# Side-chain substitutions in a minibinder against Pcc1

A methionine projects from a helix of the transcription factor Pcc1, offering a flexible, hydrophobic surface beside the edge of a β-sheet. The 94-residue starting minibinder pairs its third strand with that edge and lays its third helix against the target's helix.

Target sequence: MATATDPDFPCSLTLTIPFPTDRLAAVAHQALAVDKELSPLVSRAFVVKSQPADDAASSVLEVHYKATTNRMLRVAVNSFMDSLKLVIEVIEQLDADVLEQK

Starting binder: SEEEEEEEEFVLSVKKDGEELEEKVKKDREKLKKIVPKEDAEELEELLKKLKKKPGKPNIAIRADGFPPDPEMYQFLIKEFIELIRLYLILKKN

Here is the predicted structure of the unmutated complex.
């Protein structure tokens, strides 16, 4: 074992997903975390980071995957992206309704 | 290859200032151009222009380690990176 590489999960992938506000990043994280992990061959972790350069600072949701093979990574990320799209569509629909009332 | 141990990380990222697109792909960018469908390369360029027009400093990235270098994985990562940008732009139209 060389250093920090996990020999059981040699393939890794990190998504950095920006959100306009900390609130939206937290909502997305909470909604996505409800999904059960796909397989014992894949491990997933979320990190929410606030990056306050100013009040409009971007927030990020980091998703850390590791898996036994690249194929397992692709399968897991495809499923995640489908869920992410659904979450973002819901967020957009709710925000549009609120914004239209102004 | 051991000479590419650090360069076997595959990073596509954009940091907003309009000036910087960080690609941490092997020095085989010409190979990458041949692997990426022309449609995807054009869409990425269009999306980056739209990002430049939006206020804010998004940090959008996809980073992959430990995969063998194959065309399917590269094409996959580029498509997902494009999708991440699209999703951010949807959120930022407010």
């Amino acid at each position: 074992m060389a250093t920090a590489t996990d020999p059981d999960f040699p393939c890794s992938l990190t998504l950095t997903i920006p959100f306009p506000t900390d609130r939206l990043a937290a909502v997305a994280h909470q909604a996505l975390a409800v999904d059960k992990e796909l397989s014992p061959l894949v491990s997933r972790a979320f990190v929410v980071k606030s990056q306050p350069a100013d009040d409009a600072a971007s927030s990020v949701l980091e998703v850390h995957y590791k898996a036994t093979t690249n194929r397992m990574l692709r399968v897991a990320v495809n499923s995640f992206m489908d869920s992410l799209k659904l979450v973002i569509e819901v967020i957009e629909q709710l925000d549009a309704d609120v914004l239209e009332q102004k | 290859s051991e000479e590419e141990e650090e360069e076997e990380e595959f990073v596509l990222s954009v940091k907003k200032d309009g000036e910087e697109l960080e690609e941490k792909v092997k020095k085989d960018r010409e190979k990458l151009k041949k692997i990426v469908p022309k449609e995807d390369a054009e869409e990425l360029e269009e999306l980056l222009k739209k990002l430049k027009k939006k206020p804010g400093k998004p940090n959008i990235a996809i980073r992959a380690d430990g995969f063998p270098p194959d065309p399917e994985m590269y094409q996959f990562l580029i498509k997902e990176f494009i999708e991440l940008i699209r999703l951010y732009l949807i959120l930022k139209k407010n």

All structures and binding outcomes here are computed predictions, not measurements. Each mutant is built on and compared with the reference, the best design so far, and its substitutions carry forward only if it becomes the new reference. Residues belong to the binder unless assigned to the target, Pcc1.

## 1. p.Lys57Met/p.Met73Gly

Loop residue Lys57 has no steady partner, while helical Met73 rests against target Asn70 and Arg74. Predicted binding is essentially unchanged. Met57 grazes target Ala56 and Gly73 grazes target Arg74, suggesting that the Met73 side chain is dispensable here.

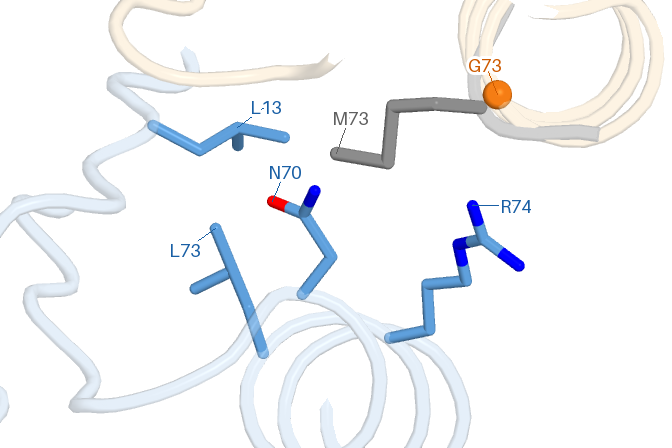
Position 73 in p.Met73Gly, with the old residue gray, the new one orange, and target Leu13, Asn70, Leu73 and Arg74 blue. The close-ups each come from a single predicted structure, whose polar contacts are dashed; a bond that most other predictions lack is treated as absent in the text.

## 2. p.Ala61Thr/p.Tyr88Leu

Ala61 hydrogen-bonds backbone to backbone with target Thr16, and helical Tyr88 contacts target Pro18. Predicted affinity falls. Both contacts persist, but Lys92 leaves target Pro20. Either added bulk on the strand or loss of the aromatic ring could be responsible.

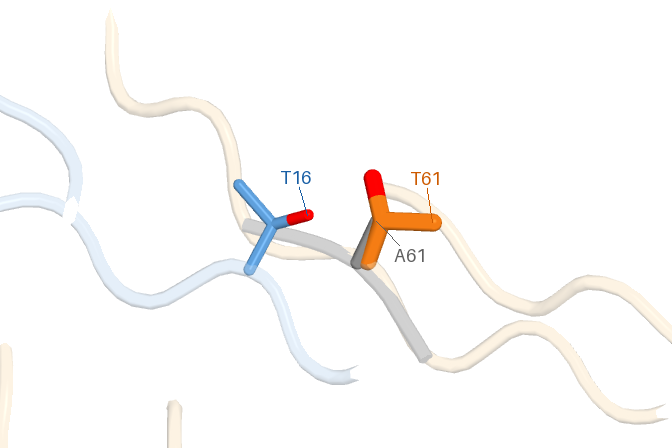
Substitution p.Ala61Thr beside target Thr16.

## 3. p.Ala61Gly/p.Asp65Arg

On the strand, Ala61 pairs with target Thr16, and Asp65 with target Ser12, to which it makes an additional hydrogen bond. This mutant is predicted to bind more tightly and becomes the reference. Backbone pairing survives, but the additional bond disappears, as does Phe67's contact with target Asn70. These losses do not explain the gain.

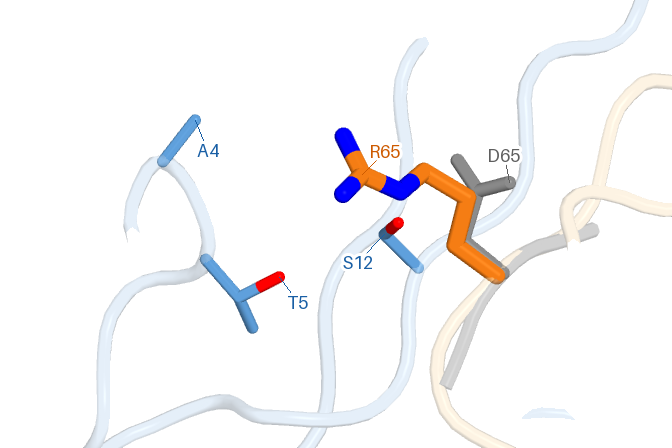
Substitution p.Asp65Arg with target Ala4, Thr5 and Ser12.

## 4. p.Glu80Ser/p.Glu83Phe

On the helix, Glu80 brushes target Val77, Asn78 and Met81; Glu83 contacts target Met81 and forms a salt bridge with target Lys85. Predicted affinity holds about steady. Ser80 skims the methionine, Phe83 keeps both partners, and Phe76 gains target Asn78. Nonpolar packing may offset the lost salt bridge.

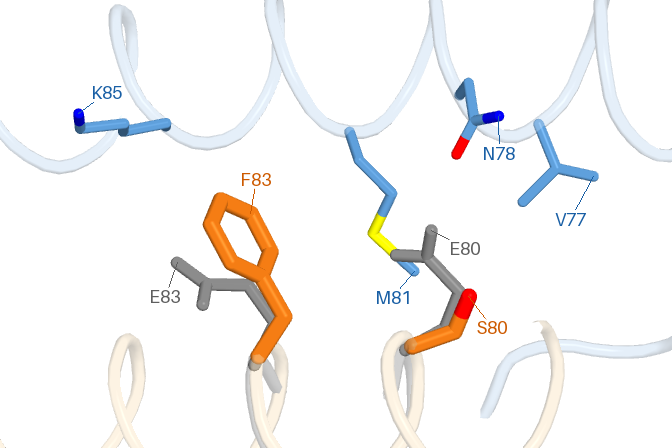
Substitutions p.Glu80Ser/p.Glu83Phe with target Val77, Asn78, Met81 and Lys85.

## 5. p.Asn59Glu/p.Gly66Val

Strand residue Asn59 lies against target Thr16, and loop residue Gly66 lightly touches target Pro10, Cys11 and Asn70. The pair is predicted to stabilize the complex, giving a new reference. Glu59 keeps its partner, Phe67 reaches target Pro10, and the Phe67 and Pro68 backbones hydrogen-bond to target Asn70, although Glu72 loses its salt bridge to target Arg74. Val66 itself makes little contact, but may restrain the loop in a favorable shape.

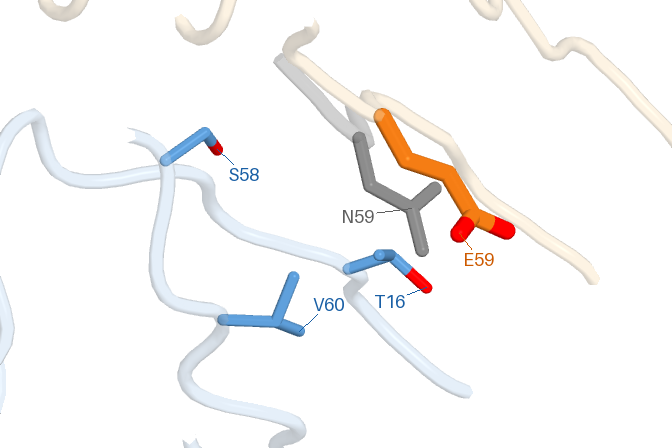
Substitution p.Asn59Glu with target Thr16, Ser58 and Val60.

## 6. p.Lys33Leu/p.Leu87Phe

Lys33, in the first helix, has no steady target contact; Leu87 sits against target Leu84, Lys85 and Ile88. Predicted binding stays about the same. Phe87 adds target Met81 to those partners, suggesting that this surface accommodates a larger hydrophobic group without clearly rewarding it.

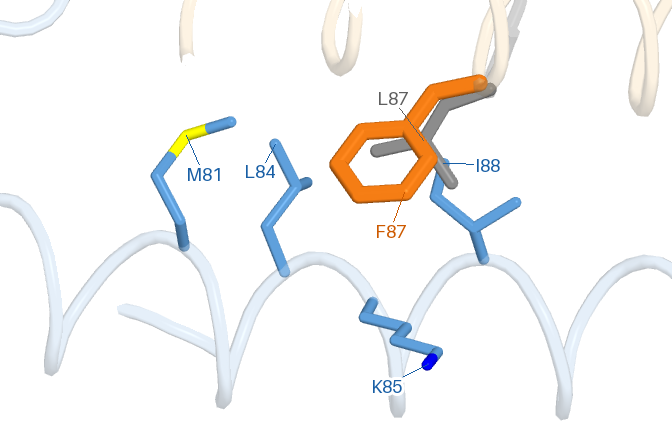
Substitution p.Leu87Phe with target Met81, Leu84, Lys85 and Ile88.

## 7. p.Lys57Glu/p.Leu84Tyr

Lys57 now contacts target Ala56, and binder Leu84 nestles between target Ile17 and Met81. Predicted affinity falls sharply. Glu57 disengages, while Tyr84 switches to target Leu15 and Thr16, hydrogen-bonding to the latter's backbone. The ring may be too large for the space between the target's strand and helix.

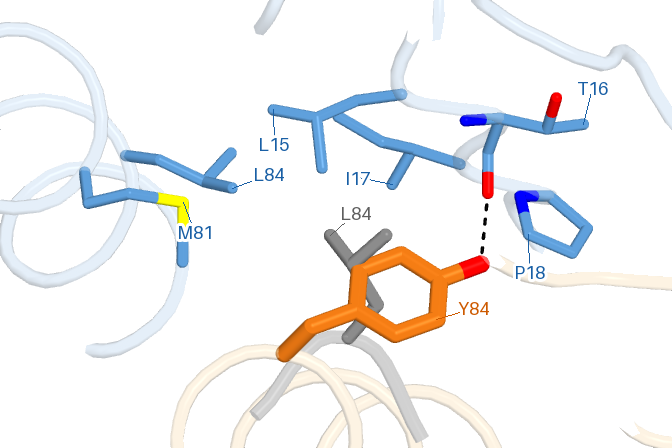
Substitution p.Leu84Tyr with target Leu15, Thr16, Ile17 and Met81.

## 8. p.Arg63His/p.Leu84Trp

Arg63 pairs with the backbone of target Thr14, and binder Leu84 contacts target Ile17 and Met81. The mutant is predicted to bind far more weakly. His63 preserves the pairing, but Trp84 trades the methionine for target Thr16 and Pro18, and Leu91 and Lys92 lose target Pro20. As in mutant 7, crowding at position 84 is a plausible cause.

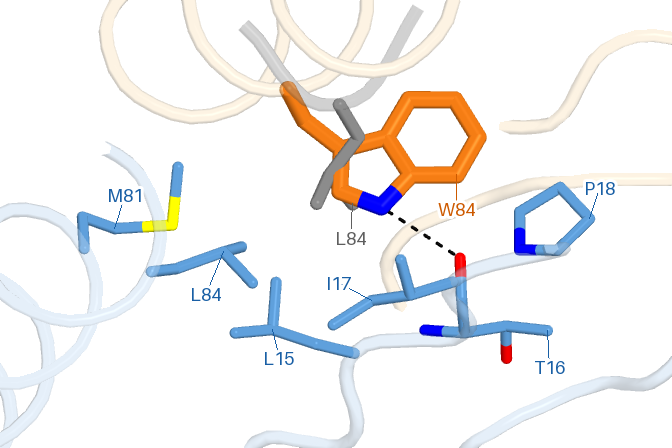
Substitution p.Leu84Trp with target Thr16, Ile17, Pro18 and Met81.

## 9. p.Leu87Ala/p.Ile90Thr

Late in the helix, Leu87 covers target Leu84, Lys85 and Ile88, while Ile90 meets target Glu92. These substitutions are predicted to destabilize the complex severely. The binder adopts a different pose, where Ala87 retains only target Lys85 and Thr90 has no steady partner. Removing nonpolar surface probably loosens this end of the helix.

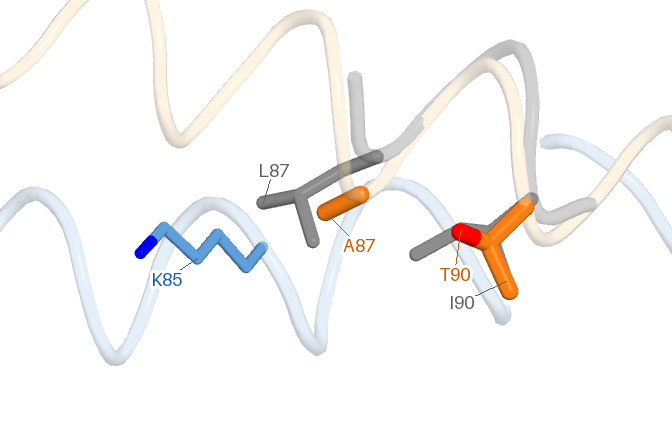
Substitutions p.Leu87Ala/p.Ile90Thr with target Lys85, the old binder overlaid on the new pose.

## 10. p.Gly56Leu/p.Phe67Gln

Loop residue Gly56 lacks a steady partner; Phe67 contacts target Pro10 and bonds through its backbone to target Asn70. Predicted binding is reduced. Leu56 reaches target Asp55, and Gln67 retains both contacts. A polar amide may suit proline less than an aromatic ring does, or glycine's flexibility may matter.

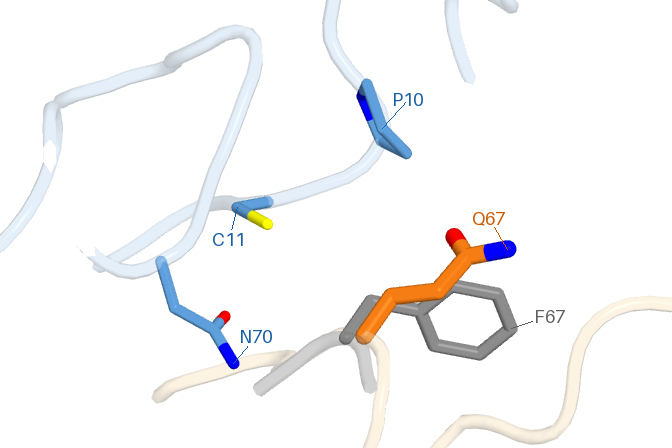
Substitution p.Phe67Gln with target Pro10, Cys11 and Asn70.

## 11. p.Lys57Gln/p.Arg65His

Lys57 touches target Ala56, and Arg65 pairs with target Ser12. The combination is predicted to impair binding. His65 maintains the backbone bond, whereas Gln57 loses its partner, a small change that leaves the cause uncertain.

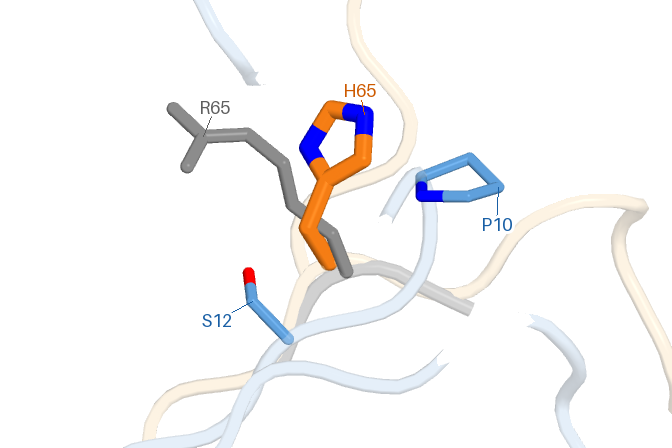
Substitution p.Arg65His with target Pro10 and Ser12.

## 12. p.Tyr88Ala/p.Ile90Tyr

Tyr88 spans target Pro18, Phe19 and Pro20, and Ile90 meets target Glu92. Predicted affinity falls steeply. No reliable pose emerges, so the new contacts are unknown. Aromatic rings stack well on prolines, making the loss of Tyr88 a likely contributor, though bulk at position 90 may also interfere.

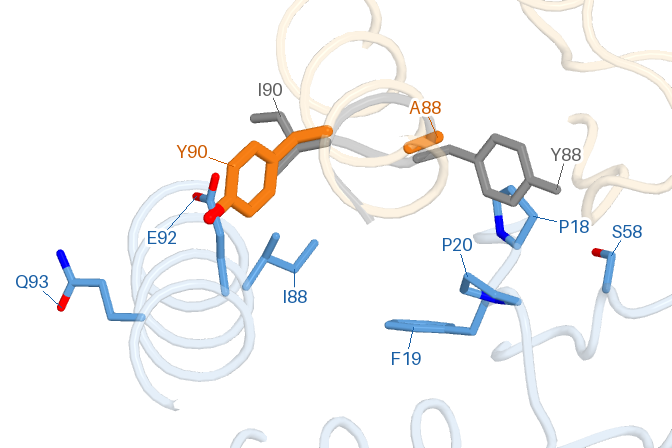
Substitutions p.Tyr88Ala/p.Ile90Tyr overlaid on the reference pose, with target Pro18, Phe19, Pro20 and Glu92.

## 13. p.Arg63Trp/p.Phe67Tyr

Arg63 pairs with target Thr14, while Phe67 engages target Pro10 and Asn70. Predicted binding is greatly reduced. The strand slips by two residues: Trp63, Arg65 and Tyr67 now pair with target Thr16, Thr14 and Ser12, respectively. Trp63 takes over target Pro18 from Pro58 and Ile60, and may thereby encourage a poorer register.

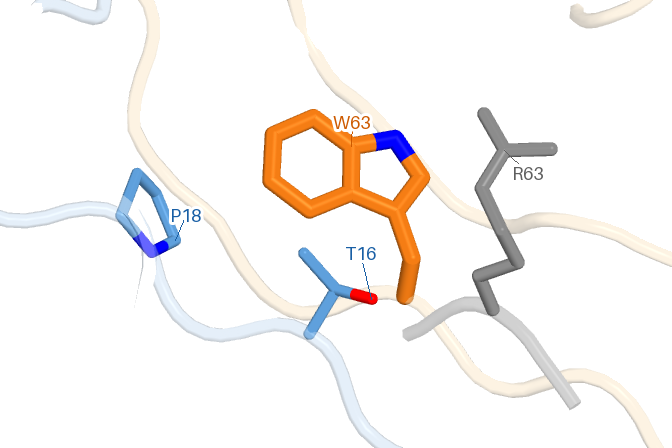
Substitution p.Arg63Trp with target Thr16 and Pro18, the old binder overlaid on the new pose.

## 14. p.Arg63Lys/p.Ala64Val

Arg63 bonds to the backbone of target Thr14, and Ala64 faces target Leu13. This mutant is predicted to bind more weakly. Both interactions remain, and Asp70 gains a salt bridge to target Arg74, so the contacts offer no clear explanation.

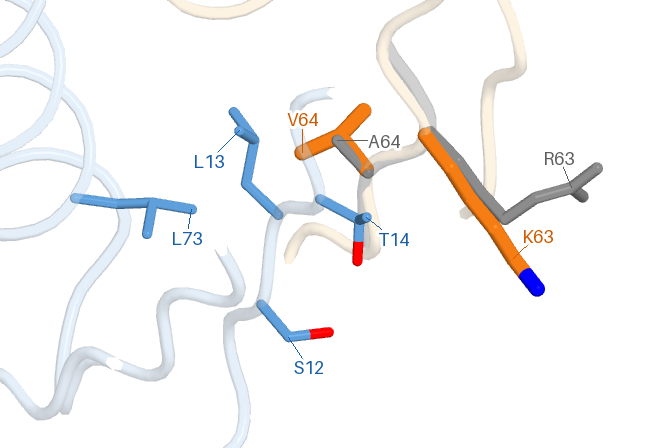
Substitutions p.Arg63Lys/p.Ala64Val with target Ser12, Leu13, Thr14 and Leu73.

## 15. p.Arg65Ser/p.Glu83Ser

Arg65 pairs with target Ser12, and Glu83 lies across target Met81 and Lys85. The two serines are predicted to impair binding markedly. Ser65 stays paired, but Ser83 only grazes the methionine, and Phe67 loses target Pro10 and Asn70. Since mutant 4 tolerates phenylalanine at position 83, reach may matter more there than charge.

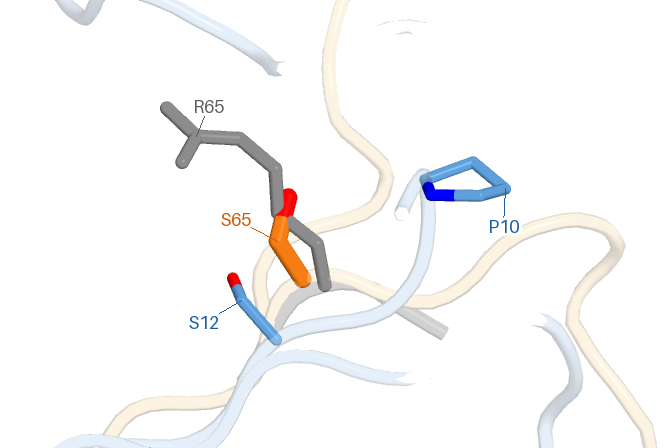
Substitution p.Arg65Ser with target Pro10 and Ser12.

## 16. p.Gly61Leu/p.Phe67Leu

Gly61 pairs with target Thr16; Phe67 contacts target Pro10 and Asn70. Predicted affinity falls. These contacts persist and Leu61 adds packing against the threonine, while Met73 moves from target Leu73 to target Asn70. Bulk at position 61 or the missing ring at 67 may worsen the fit.

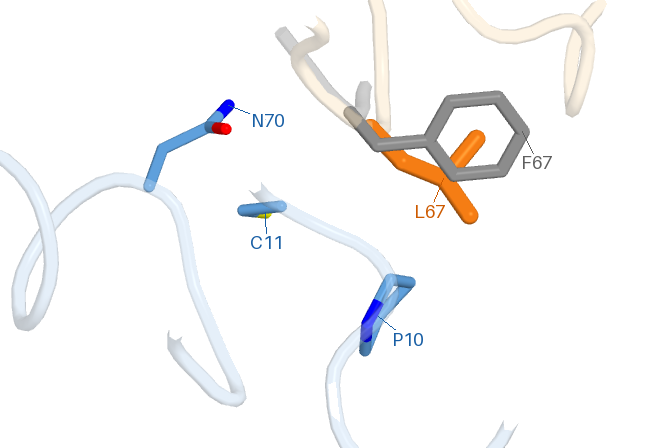
Substitution p.Phe67Leu with target Pro10, Cys11 and Asn70.

## 17. p.Ala64Phe/p.Phe67Val

Ala64 touches target Leu13, and Phe67 holds target Pro10 and Asn70. Together the substitutions are predicted to destabilize the complex. Phe64 additionally reaches target Asn70 and Leu73, but Val67 only skims target Cys11 and Asn70. The loop's lost packing and hydrogen bond may outweigh the new contacts.

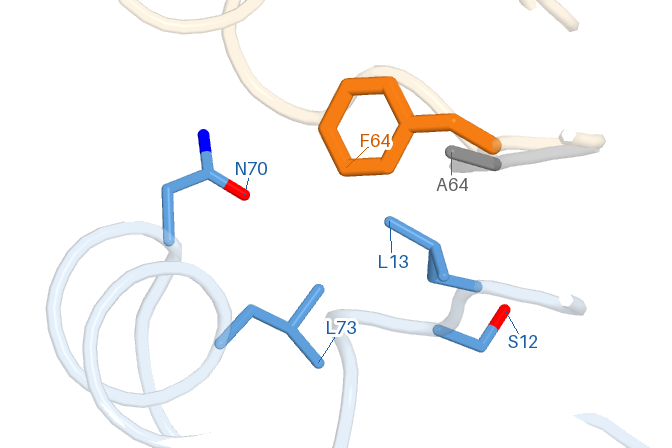
Substitution p.Ala64Phe with target Leu13, Asn70 and Leu73.

## 18. p.Gly61Leu/p.Ile90Met

Gly61 bonds to target Thr16, and Ile90 rests on target Glu92. Predicted binding is reduced. Leu61 again leans on the threonine, Met90 moves to target Ile88 and Glu89, and Glu59, Glu83 and Lys92 each lose a contact. With mutants 2 and 16, this suggests that position 61 prefers a small residue, although it never changes alone.

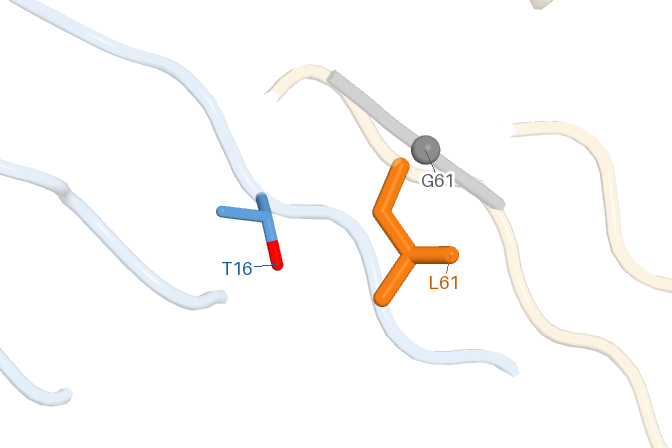
Substitution p.Gly61Leu beside target Thr16.

## What Pcc1 wants from a binder

The best design is mutant 5, carrying p.Asn59Glu/p.Ala61Gly/p.Asp65Arg/p.Gly66Val. It is predicted to bind far more tightly than the starting binder, with a confidently modelled interface.

Final binder: SEEEEEEEEFVLSVKKDGEELEEKVKKDREKLKKIVPKEDAEELEELLKKLKKKPGKPEIGIRARVFPPDPEMYQFLIKEFIELIRLYLILKKN

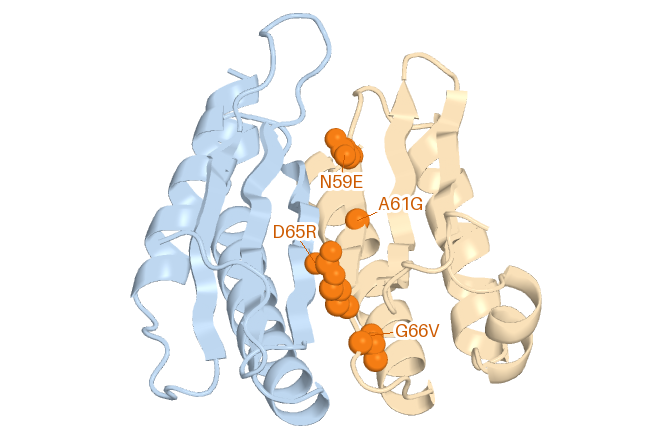
The final complex, with the target pale blue, the binder pale orange and the substituted side chains as orange spheres.

The predictions favor a strand whose positions 61, 63 and 65 pair with target Thr16, Thr14 and Ser12, with Ile62 against target Leu13 and Leu15. The preferred combination has small residues at 61 and 64 and arginines at 63 and 65, followed by a Val66–Phe67–Pro68 loop that engages target Pro10 and Asn70.

On the helix, they favor leucine at 84, a sizeable side chain at 83, leucine or phenylalanine at 87, isoleucine at 90, and Tyr88 and Leu91 over the target's Pro18–Pro20 segment. Because substitutions come in pairs, each preference is an inference. The largest predicted losses argue against bulky aromatics at 84, changes that shift the strand's register, and very short side chains at 83, 87 or 88.